# Exploring an antibody interface with a PRD domain-containing protein

The target is a PRD domain-containing protein from Erysipelotrichaceae: MIYYINVFNIQNIVYCINEEGIMKPLLLERLDILHSAKLIDEEVIAFCNKVVNYFFEQSSEWPQENMEIFITHLAMAASRSKKGEVENSVDAAIIASLKQESVYDEAKGILDSILRLTMIEFPKPEIDLLLIHICNMCKIKKGEFK

The starting binder is an antibody Fv: VH: QVQLKESGPGLVAPSQSLSITCTVSGFSLTSNSVNWVRQPPGKGLEWLGMIYADGSTSYNSALKSRLSISKDNSKSQVFLKMNSLHTDDTARYYCARELDTALDYWGQGTTLTVSS VL: DIQMTQSPASLSASVGETVTITCRASGNIYKDIAWYQQKQGKSPQLLVYYAKKLADGVPSRFSGSGSGTQYSLKINSLQPEDFGSYYCQHSSSRPYTFGGGTKLEIK

Computed backbone of the complex, before any changes:
């Protein structure tokens, strides 16, 4: 009984979150928290706000949870890149596998478009991680993980 | 170089359906969203809905049961359809490109008169 | 849905005066607001987006400001070509909504 009640309540919260117009404010609130905590600066939050707008122009069907994870990762990756911090390289086999995905061209186009919104130079490991996230979101949007 | 142009029937009877075509040039519908906005004579602007780059849509809540937006990417055309027309649907209808969530280029608009 | 309350509905001013038009949103719109100018018989034209960024070719006498739920468009030193109607529009959530408009007339 308690399990069913909790699952039902979680589903109701997801429906409210996934309504049109609620998703963007949640992303912007998350970015404001990072900025207030001084984890990202004015340049990074301005870039991320542009990226949020870009995604909202591309589709109404982005998965909320994955978008929250991606935007948080992007903000922190931009902050690291500005500091010259380097992440571990992504396995070349993983990147080669991504190029075989049916969504690869779409995901690469999105990545190129969002990187044009900033002068911040991302090192290749960060670019590769961003691509992995975008590919995953594109698959979910297309229903390939249903 | 970015251009949008609306074309529609001009005059339609009540209870009939509206179909307006927005033909675009200077940008790609696979990369950009397009919005529809109307303006009744002497009144303000009303957002009708939009079609996203991926072909998904969002609509004005009060009108969504009567609206349908679709597109043909290869023809650079966006289509607005509205059913069950009322005289209150008399307005100038615009399509507009969206960039950075602002409507940066607008068509000239086309006038629809709903009259018997 | 977010409602946009725009004021004043009409405004008379002389060339050279400074005017301010305001919009109040029914909830936080995180600076996702644009301002449009519409001259009689013409399509709307984008003036300001993201609360304060001027669109290309817009004169610097136009400025936007605000945060949260309160936003303003200021027009310094009015010119004859500035008379017409002005609209705010939020884009923080779907559906998008416009303010009721402000008609700016020559005094």

The site is mostly helical, spanning Glu20 to Asp32 and Glu42 to Gln58, along with Lys141 and the loop residues Ser59 and Ser60. Binder residues carry H: (heavy) or L: (light), numbered sequentially along each chain, and unprefixed residues belong to the target. All structures and binding effects here were computed, and none was measured in an experiment. Each mutant was compared with the parent sequence, meaning the best design up to that point.

## 1. H:S33H/H:D54W

H:Ser33 in CDR-H1 only grazed Glu57. H:Asp54 in CDR-H2 hydrogen-bonded to Ser59 and the Gln58 backbone and formed a salt bridge with Lys141, though it lay near the like-charged Glu61.

The pair scored far below the parent and gave no reliable pose. Bulky rings may have crowded this region, but neither substitution can be blamed individually.

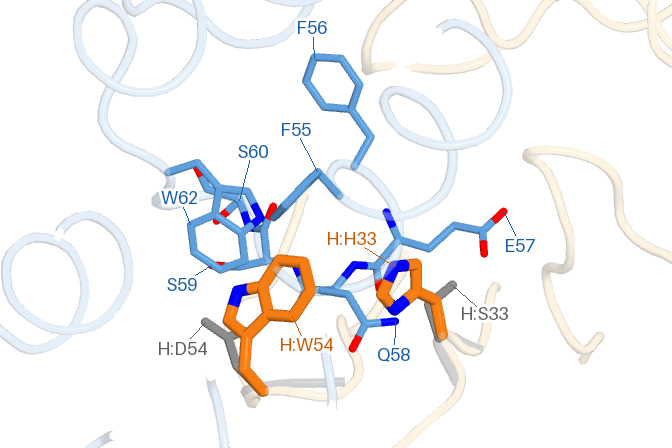
H:S33H/H:D54W laid onto the parent's pose near Phe55 to Ser60 and Trp62, with old side chains gray, new ones orange and target residues blue. The close-ups each come from a single predicted structure, whose polar contacts are dashed; the text follows the consensus of the predictions, so the two can differ.

## 2. H:Y52L

The ring of H:Tyr52 in CDR-H2 lay along the stretch from Phe56 to Ser60.

Leucine was predicted to weaken binding. It reached only Glu57, Gln58 and Ser59, suggesting that a branched side chain covers this surface less well than a flat ring.

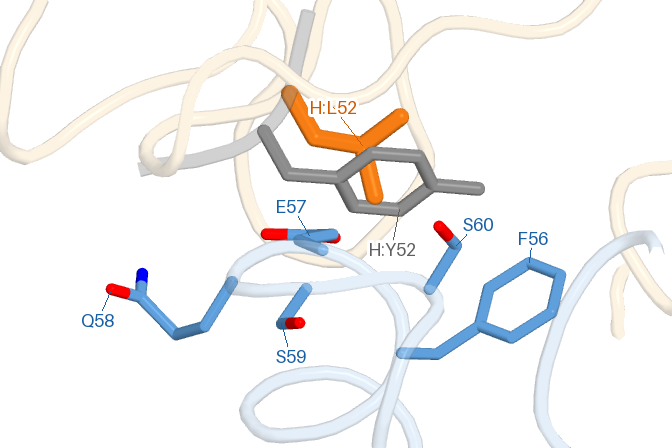
H:Y52L beside Phe56 to Ser60.

## 3. L:R94Y

L:Arg94 in CDR-L3 rested against Phe56.

The calculation strongly disfavored tyrosine, and no dependable pose emerged. An aromatic partner for Phe56 might seem reasonable, but a rigid, neutral ring apparently could not replace the flexible, charged arginine.

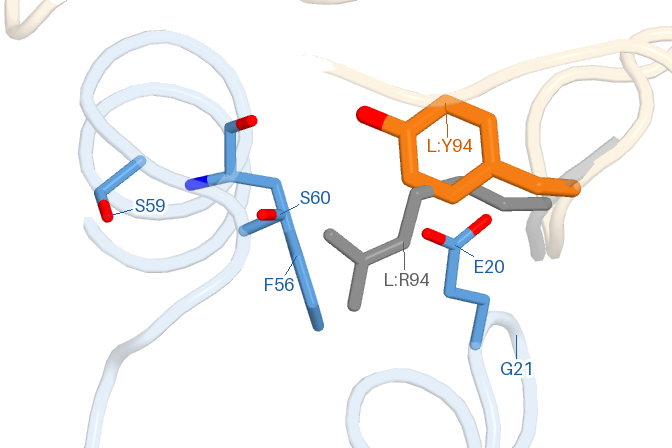
L:R94Y laid onto the parent's pose near Glu20, Gly21, Phe56, Ser59 and Ser60.

## 4. L:D32N/L:S92V

L:Asp32 in CDR-L1 made a salt bridge with Lys24, while L:Ser92 in CDR-L3 brushed Lys24 and Pro25.

This mutant was predicted to strengthen binding and became the parent. The salt bridge disappeared, L:Asn32 lightly touched Leu28 and Asn53, and L:Val92 grazed Lys24, Pro25 and Leu28. Elsewhere, H:Tyr52 gained a hydrogen bond to Glu20 and L:Tyr30 one to Glu29. Less charge and more nonpolar surface may suit the area around Leu28, although the two contributions cannot be separated.

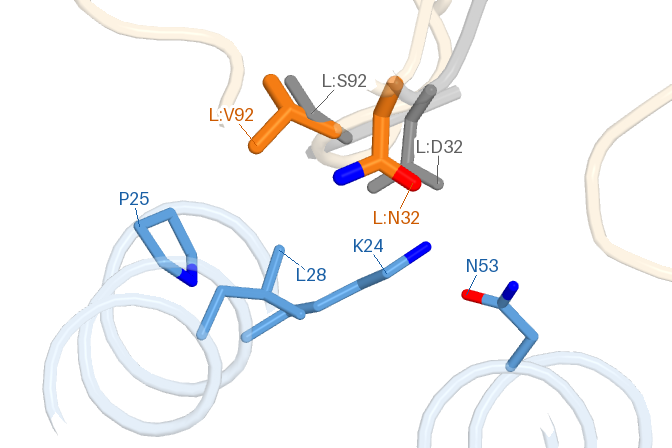
L:D32N/L:S92V with Lys24, Pro25, Leu28 and Asn53.

## 5. L:R94Y

In the new parent, L:Arg94 engaged Glu20 through packing, a salt bridge and a backbone hydrogen bond, and also bonded to the Phe56 backbone.

Tyrosine again scored far below the parent. The antibody adopted a different pose, with the ring only skimming Lys50 and Glu57. This suggested that position 94 helps set the binding orientation.

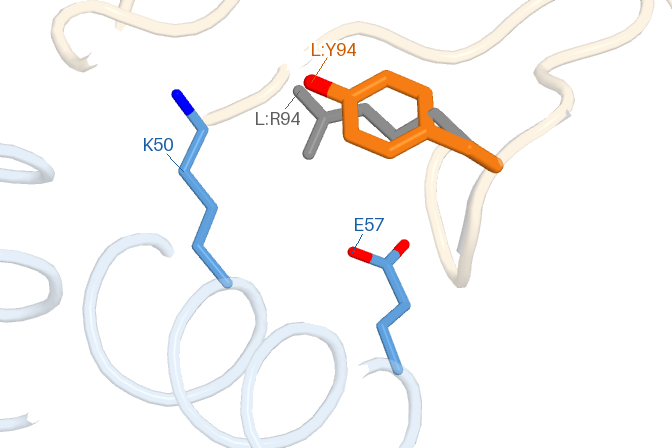
L:R94Y near Lys50 and Glu57, with the parent laid onto the mutant's pose.

## 6. H:S31T

H:Ser31 in CDR-H1 hydrogen-bonded to Gln58 through its own backbone.

Threonine left predicted binding essentially unchanged and was not kept. The bond persisted, as expected for a contact that does not use the side chain.

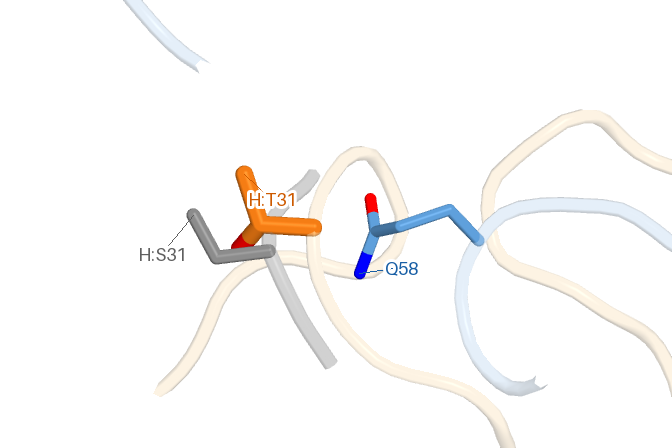
H:S31T beside Gln58.

## 7. L:R94K

This substitution shortened L:Arg94, the partner of Glu20 and the Phe56 backbone, while preserving its charge.

The mutant scored level with the parent, so arginine stayed. Lysine packed against Glu20 and bonded to the Phe56 backbone without forming the salt bridge. A long, positive side chain seemed sufficient even without that ion pair.

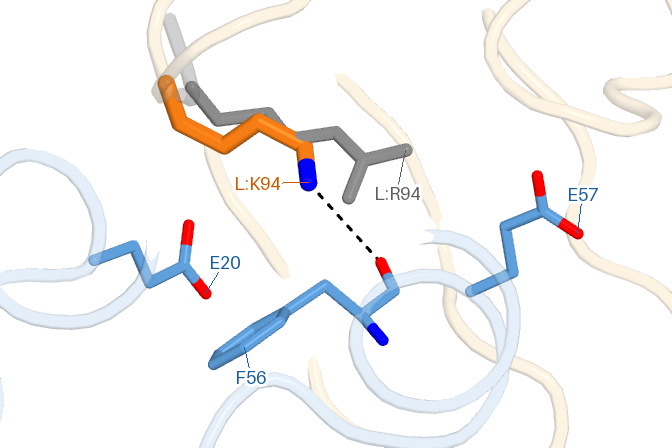
L:R94K with Glu20, Phe56 and Glu57.

## 8. L:R94N

Here L:Arg94, still spanning Glu20 and Phe56, gave way to a short, neutral amide.

The calculation disfavored asparagine. The pose changed, leaving it only a faint contact with Glu57. Hydrogen-bonding ability alone was apparently insufficient without the reach or charge shared by arginine and lysine.

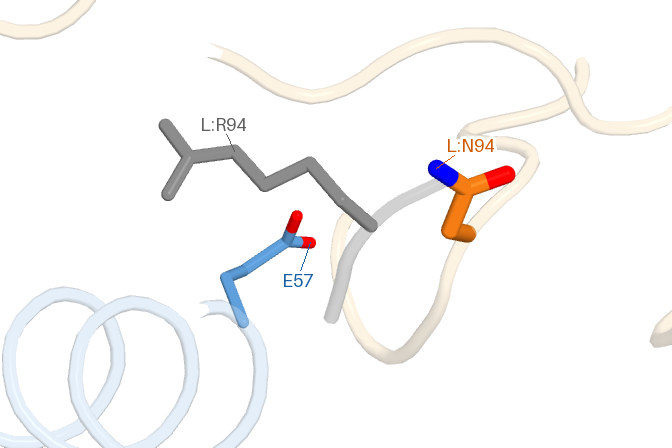
L:R94N near Glu57, with the parent laid onto the mutant's pose.

## 9. H:E98M

H:Glu98 in CDR-H3 pressed against Glu57, bringing two negative charges together.

Methionine scored above the parent and was carried forward. It preserved the packing, probably while relieving repulsion. H:Ala53 gained a backbone hydrogen bond with Gln58, and L:Asn32 now bonded to Asn49 and Asn53, although L:Arg94 lost its packing on Glu20 and its bond to Phe56.

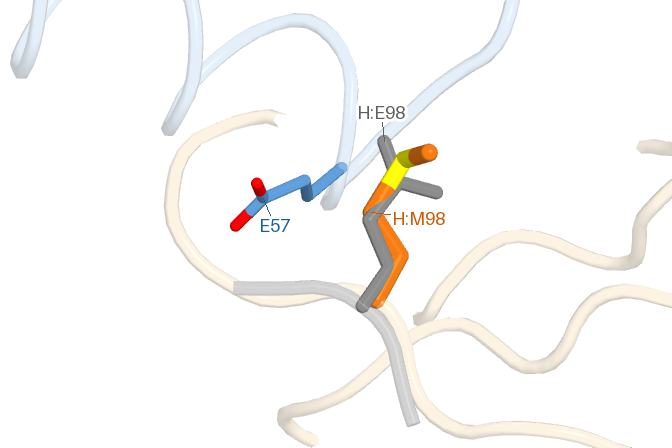
H:E98M beside Glu57.

## 10. H:S58W/L:Y50H

H:Ser58 in CDR-H2 had marginal contact with Ser60, and L:Tyr50 in CDR-L2 lay against Ala46 and Asn49.

Together, the substitutions were predicted to weaken binding greatly. The pose shifted, neither new residue held a stable contact, and H:Thr101 lost its bond to Glu57. The cause could have been tryptophan's bulk, the loss of tyrosine's packing, or both.

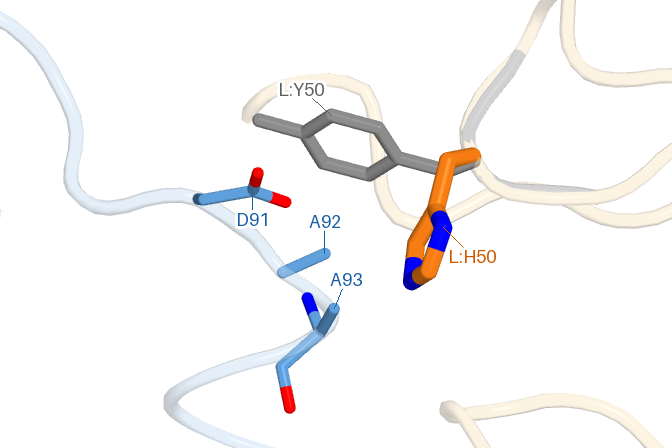
L:Y50H with Asp91, Ala92 and Ala93, the parent laid onto the mutant's pose.

## 11. H:T101G

H:Thr101 in CDR-H3 packed against Asn53 and used its backbone to hydrogen-bond to Glu57.

Glycine was favored by the calculation, and this mutant became the parent. The Glu57 bond survived, and neighboring H:Asp100 gained a backbone bond to Asn53, while L:Tyr30 lost its bond to Glu29. Removing the side chain may have let the loop settle closer to the helix.

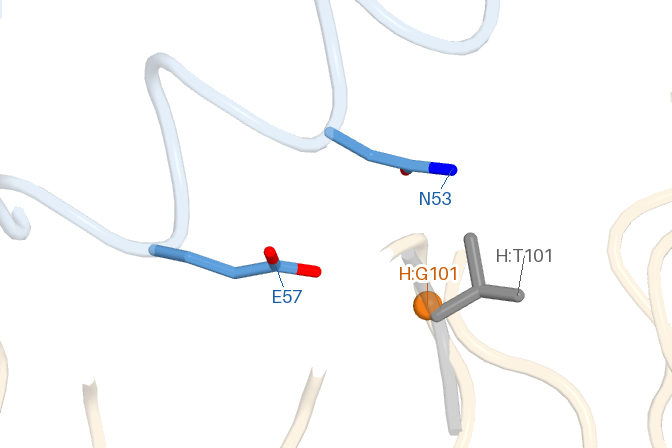
H:T101G with Asn53 and Glu57.

## 12. H:S31I

H:Ser31, still bonded to Gln58 through its backbone, was exchanged for a larger, nonpolar residue.

Predicted binding held steady, and serine was retained. Isoleucine made the same bond but found no new packing, which likely explains why its hydrophobic surface brought no benefit.

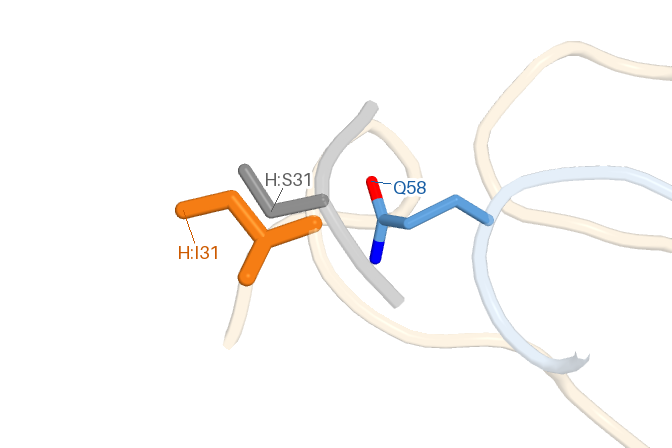
H:S31I beside Gln58.

## 13. L:S93Y

L:Ser93 in CDR-L3 sat against Pro25.

Tyrosine scored about the same and was not adopted. It also packed on Pro25, and L:Tyr30 regained its bond to Glu29. Aromatic rings often stack well on proline, but here the extra size gave no evident advantage.

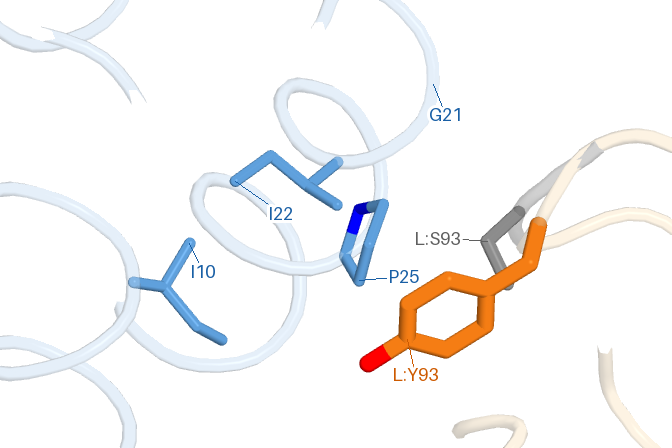
L:S93Y with Ile10, Gly21, Ile22 and Pro25.

## 14. H:S31N

An amide replaced the hydroxyl of H:Ser31, whose contact remained the backbone bond to Gln58.

The calculation showed no clear preference, leaving the parent in place. Asparagine kept the bond, as threonine and isoleucine had, reinforcing the impression that this side chain matters little.

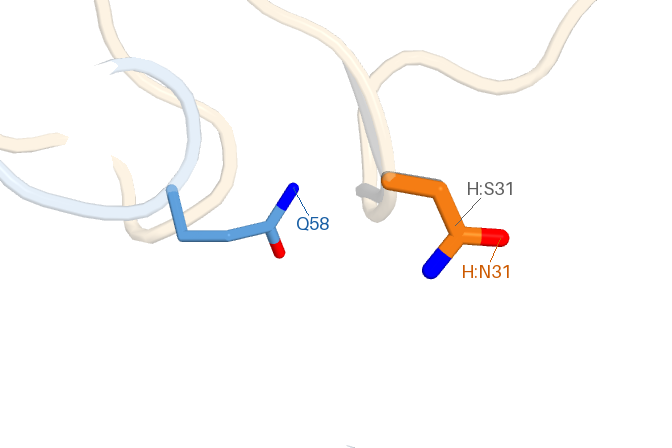
H:S31N beside Gln58.

## 15. H:Y52F

This substitution removed the hydroxyl from H:Tyr52, which packed along Phe56 to Ser60.

Phenylalanine scored on a par with tyrosine and was not carried forward. It covered the same stretch. Set beside the leucine result, this pointed to the ring as the useful feature.

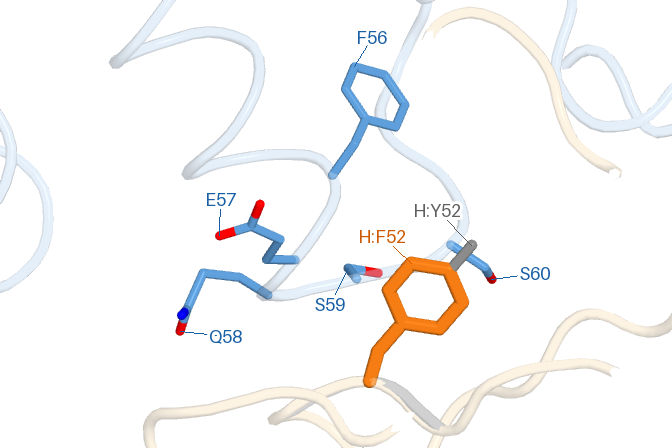
H:Y52F along Phe56 to Ser60.

## 16. H:D54E

H:Asp54 hydrogen-bonded to Ser59 and the Gln58 backbone and paired with Lys141.

Lengthening it made no appreciable difference to predicted binding, so aspartate remained. Glutamate kept both hydrogen bonds and added packing on Gln58, but lost the salt bridge. Either that ion pair contributed little or the packing compensated.

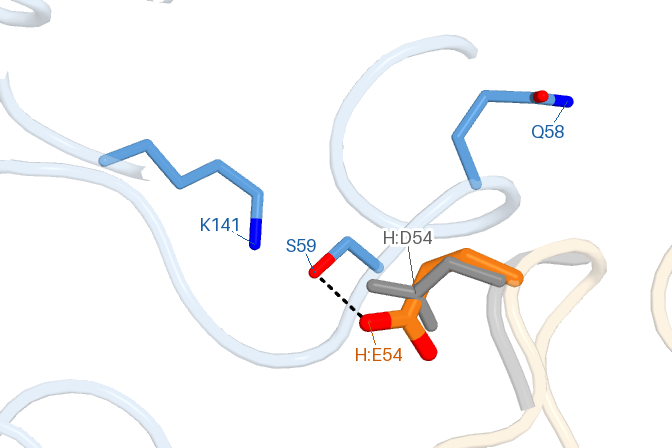
H:D54E with Gln58, Ser59 and Lys141.

## 17. H:Y52H

A smaller, more polar ring replaced H:Tyr52 on the Phe56 to Ser60 surface.

Histidine scored much like the parent, which was kept. It packed only on Ser59 and Ser60 but hydrogen-bonded to the Phe56 backbone, while L:Tyr96 gained a bond to Glu20 and L:Tyr30 one to Glu29. Polar contacts may have offset the reduced coverage.

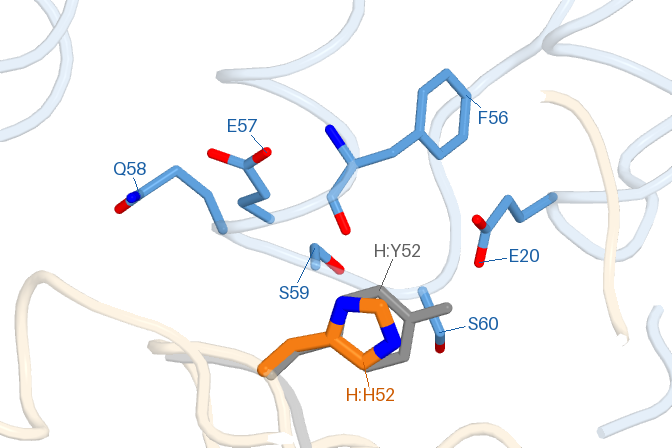
H:Y52H with Glu20 and Phe56 to Ser60.

## The final design and what the target wants

The best design was mutant 11, carrying H:E98M/H:T101G/L:D32N/L:S92V: VH: QVQLKESGPGLVAPSQSLSITCTVSGFSLTSNSVNWVRQPPGKGLEWLGMIYADGSTSYNSALKSRLSISKDNSKSQVFLKMNSLHTDDTARYYCARMLDGALDYWGQGTTLTVSS VL: DIQMTQSPASLSASVGETVTITCRASGNIYKNIAWYQQKQGKSPQLLVYYAKKLADGVPSRFSGSGSGTQYSLKINSLQPEDFGSYYCQHSVSRPYTFGGGTKLEIK

It scored far above the starting antibody, with a confidently predicted interface.

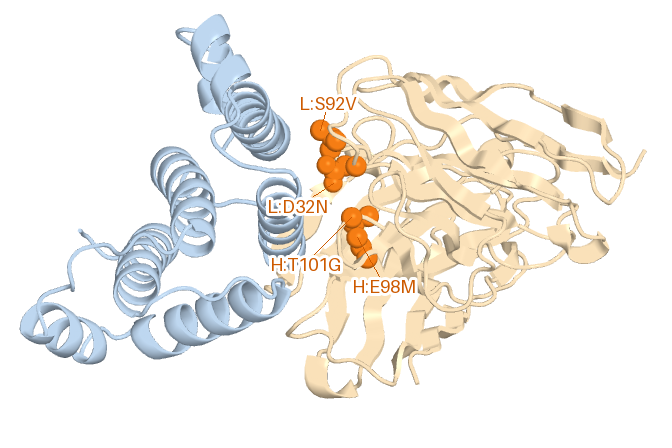
The final complex, with the target pale blue, the binder pale orange and side chains that differ from the start as orange spheres.

The predictions favor a heavy chain that grips Asn53 and the Phe56 to Ser60 stretch largely through backbone hydrogen bonds, supplied by H:Ser31, H:Ala53, H:Asp54, H:Asp100 and H:Gly101. They favor an aromatic ring at H:52, neutral methionine at H:98 against Glu57, and glycine at H:101. Either acidic residue served at H:54, and H:31 accepted every replacement tried.

On the light chain, they favor a long, positive side chain at L:94 near Glu20. They also favor L:Asn32, bonding to Asn49 and Asn53, together with L:Val92 against Pro25 and Leu28, though these were introduced only as a pair. L:Tyr30 and L:Tyr50 provided further modelled packing, and L:Lys31 formed a salt bridge with Glu42.

The calculations argue against a negative charge at H:98, leucine at H:52, and tyrosine or asparagine at L:94. Both double mutants that introduced tryptophan into CDR-H2 were strongly disfavored, although their accompanying substitutions may share the blame.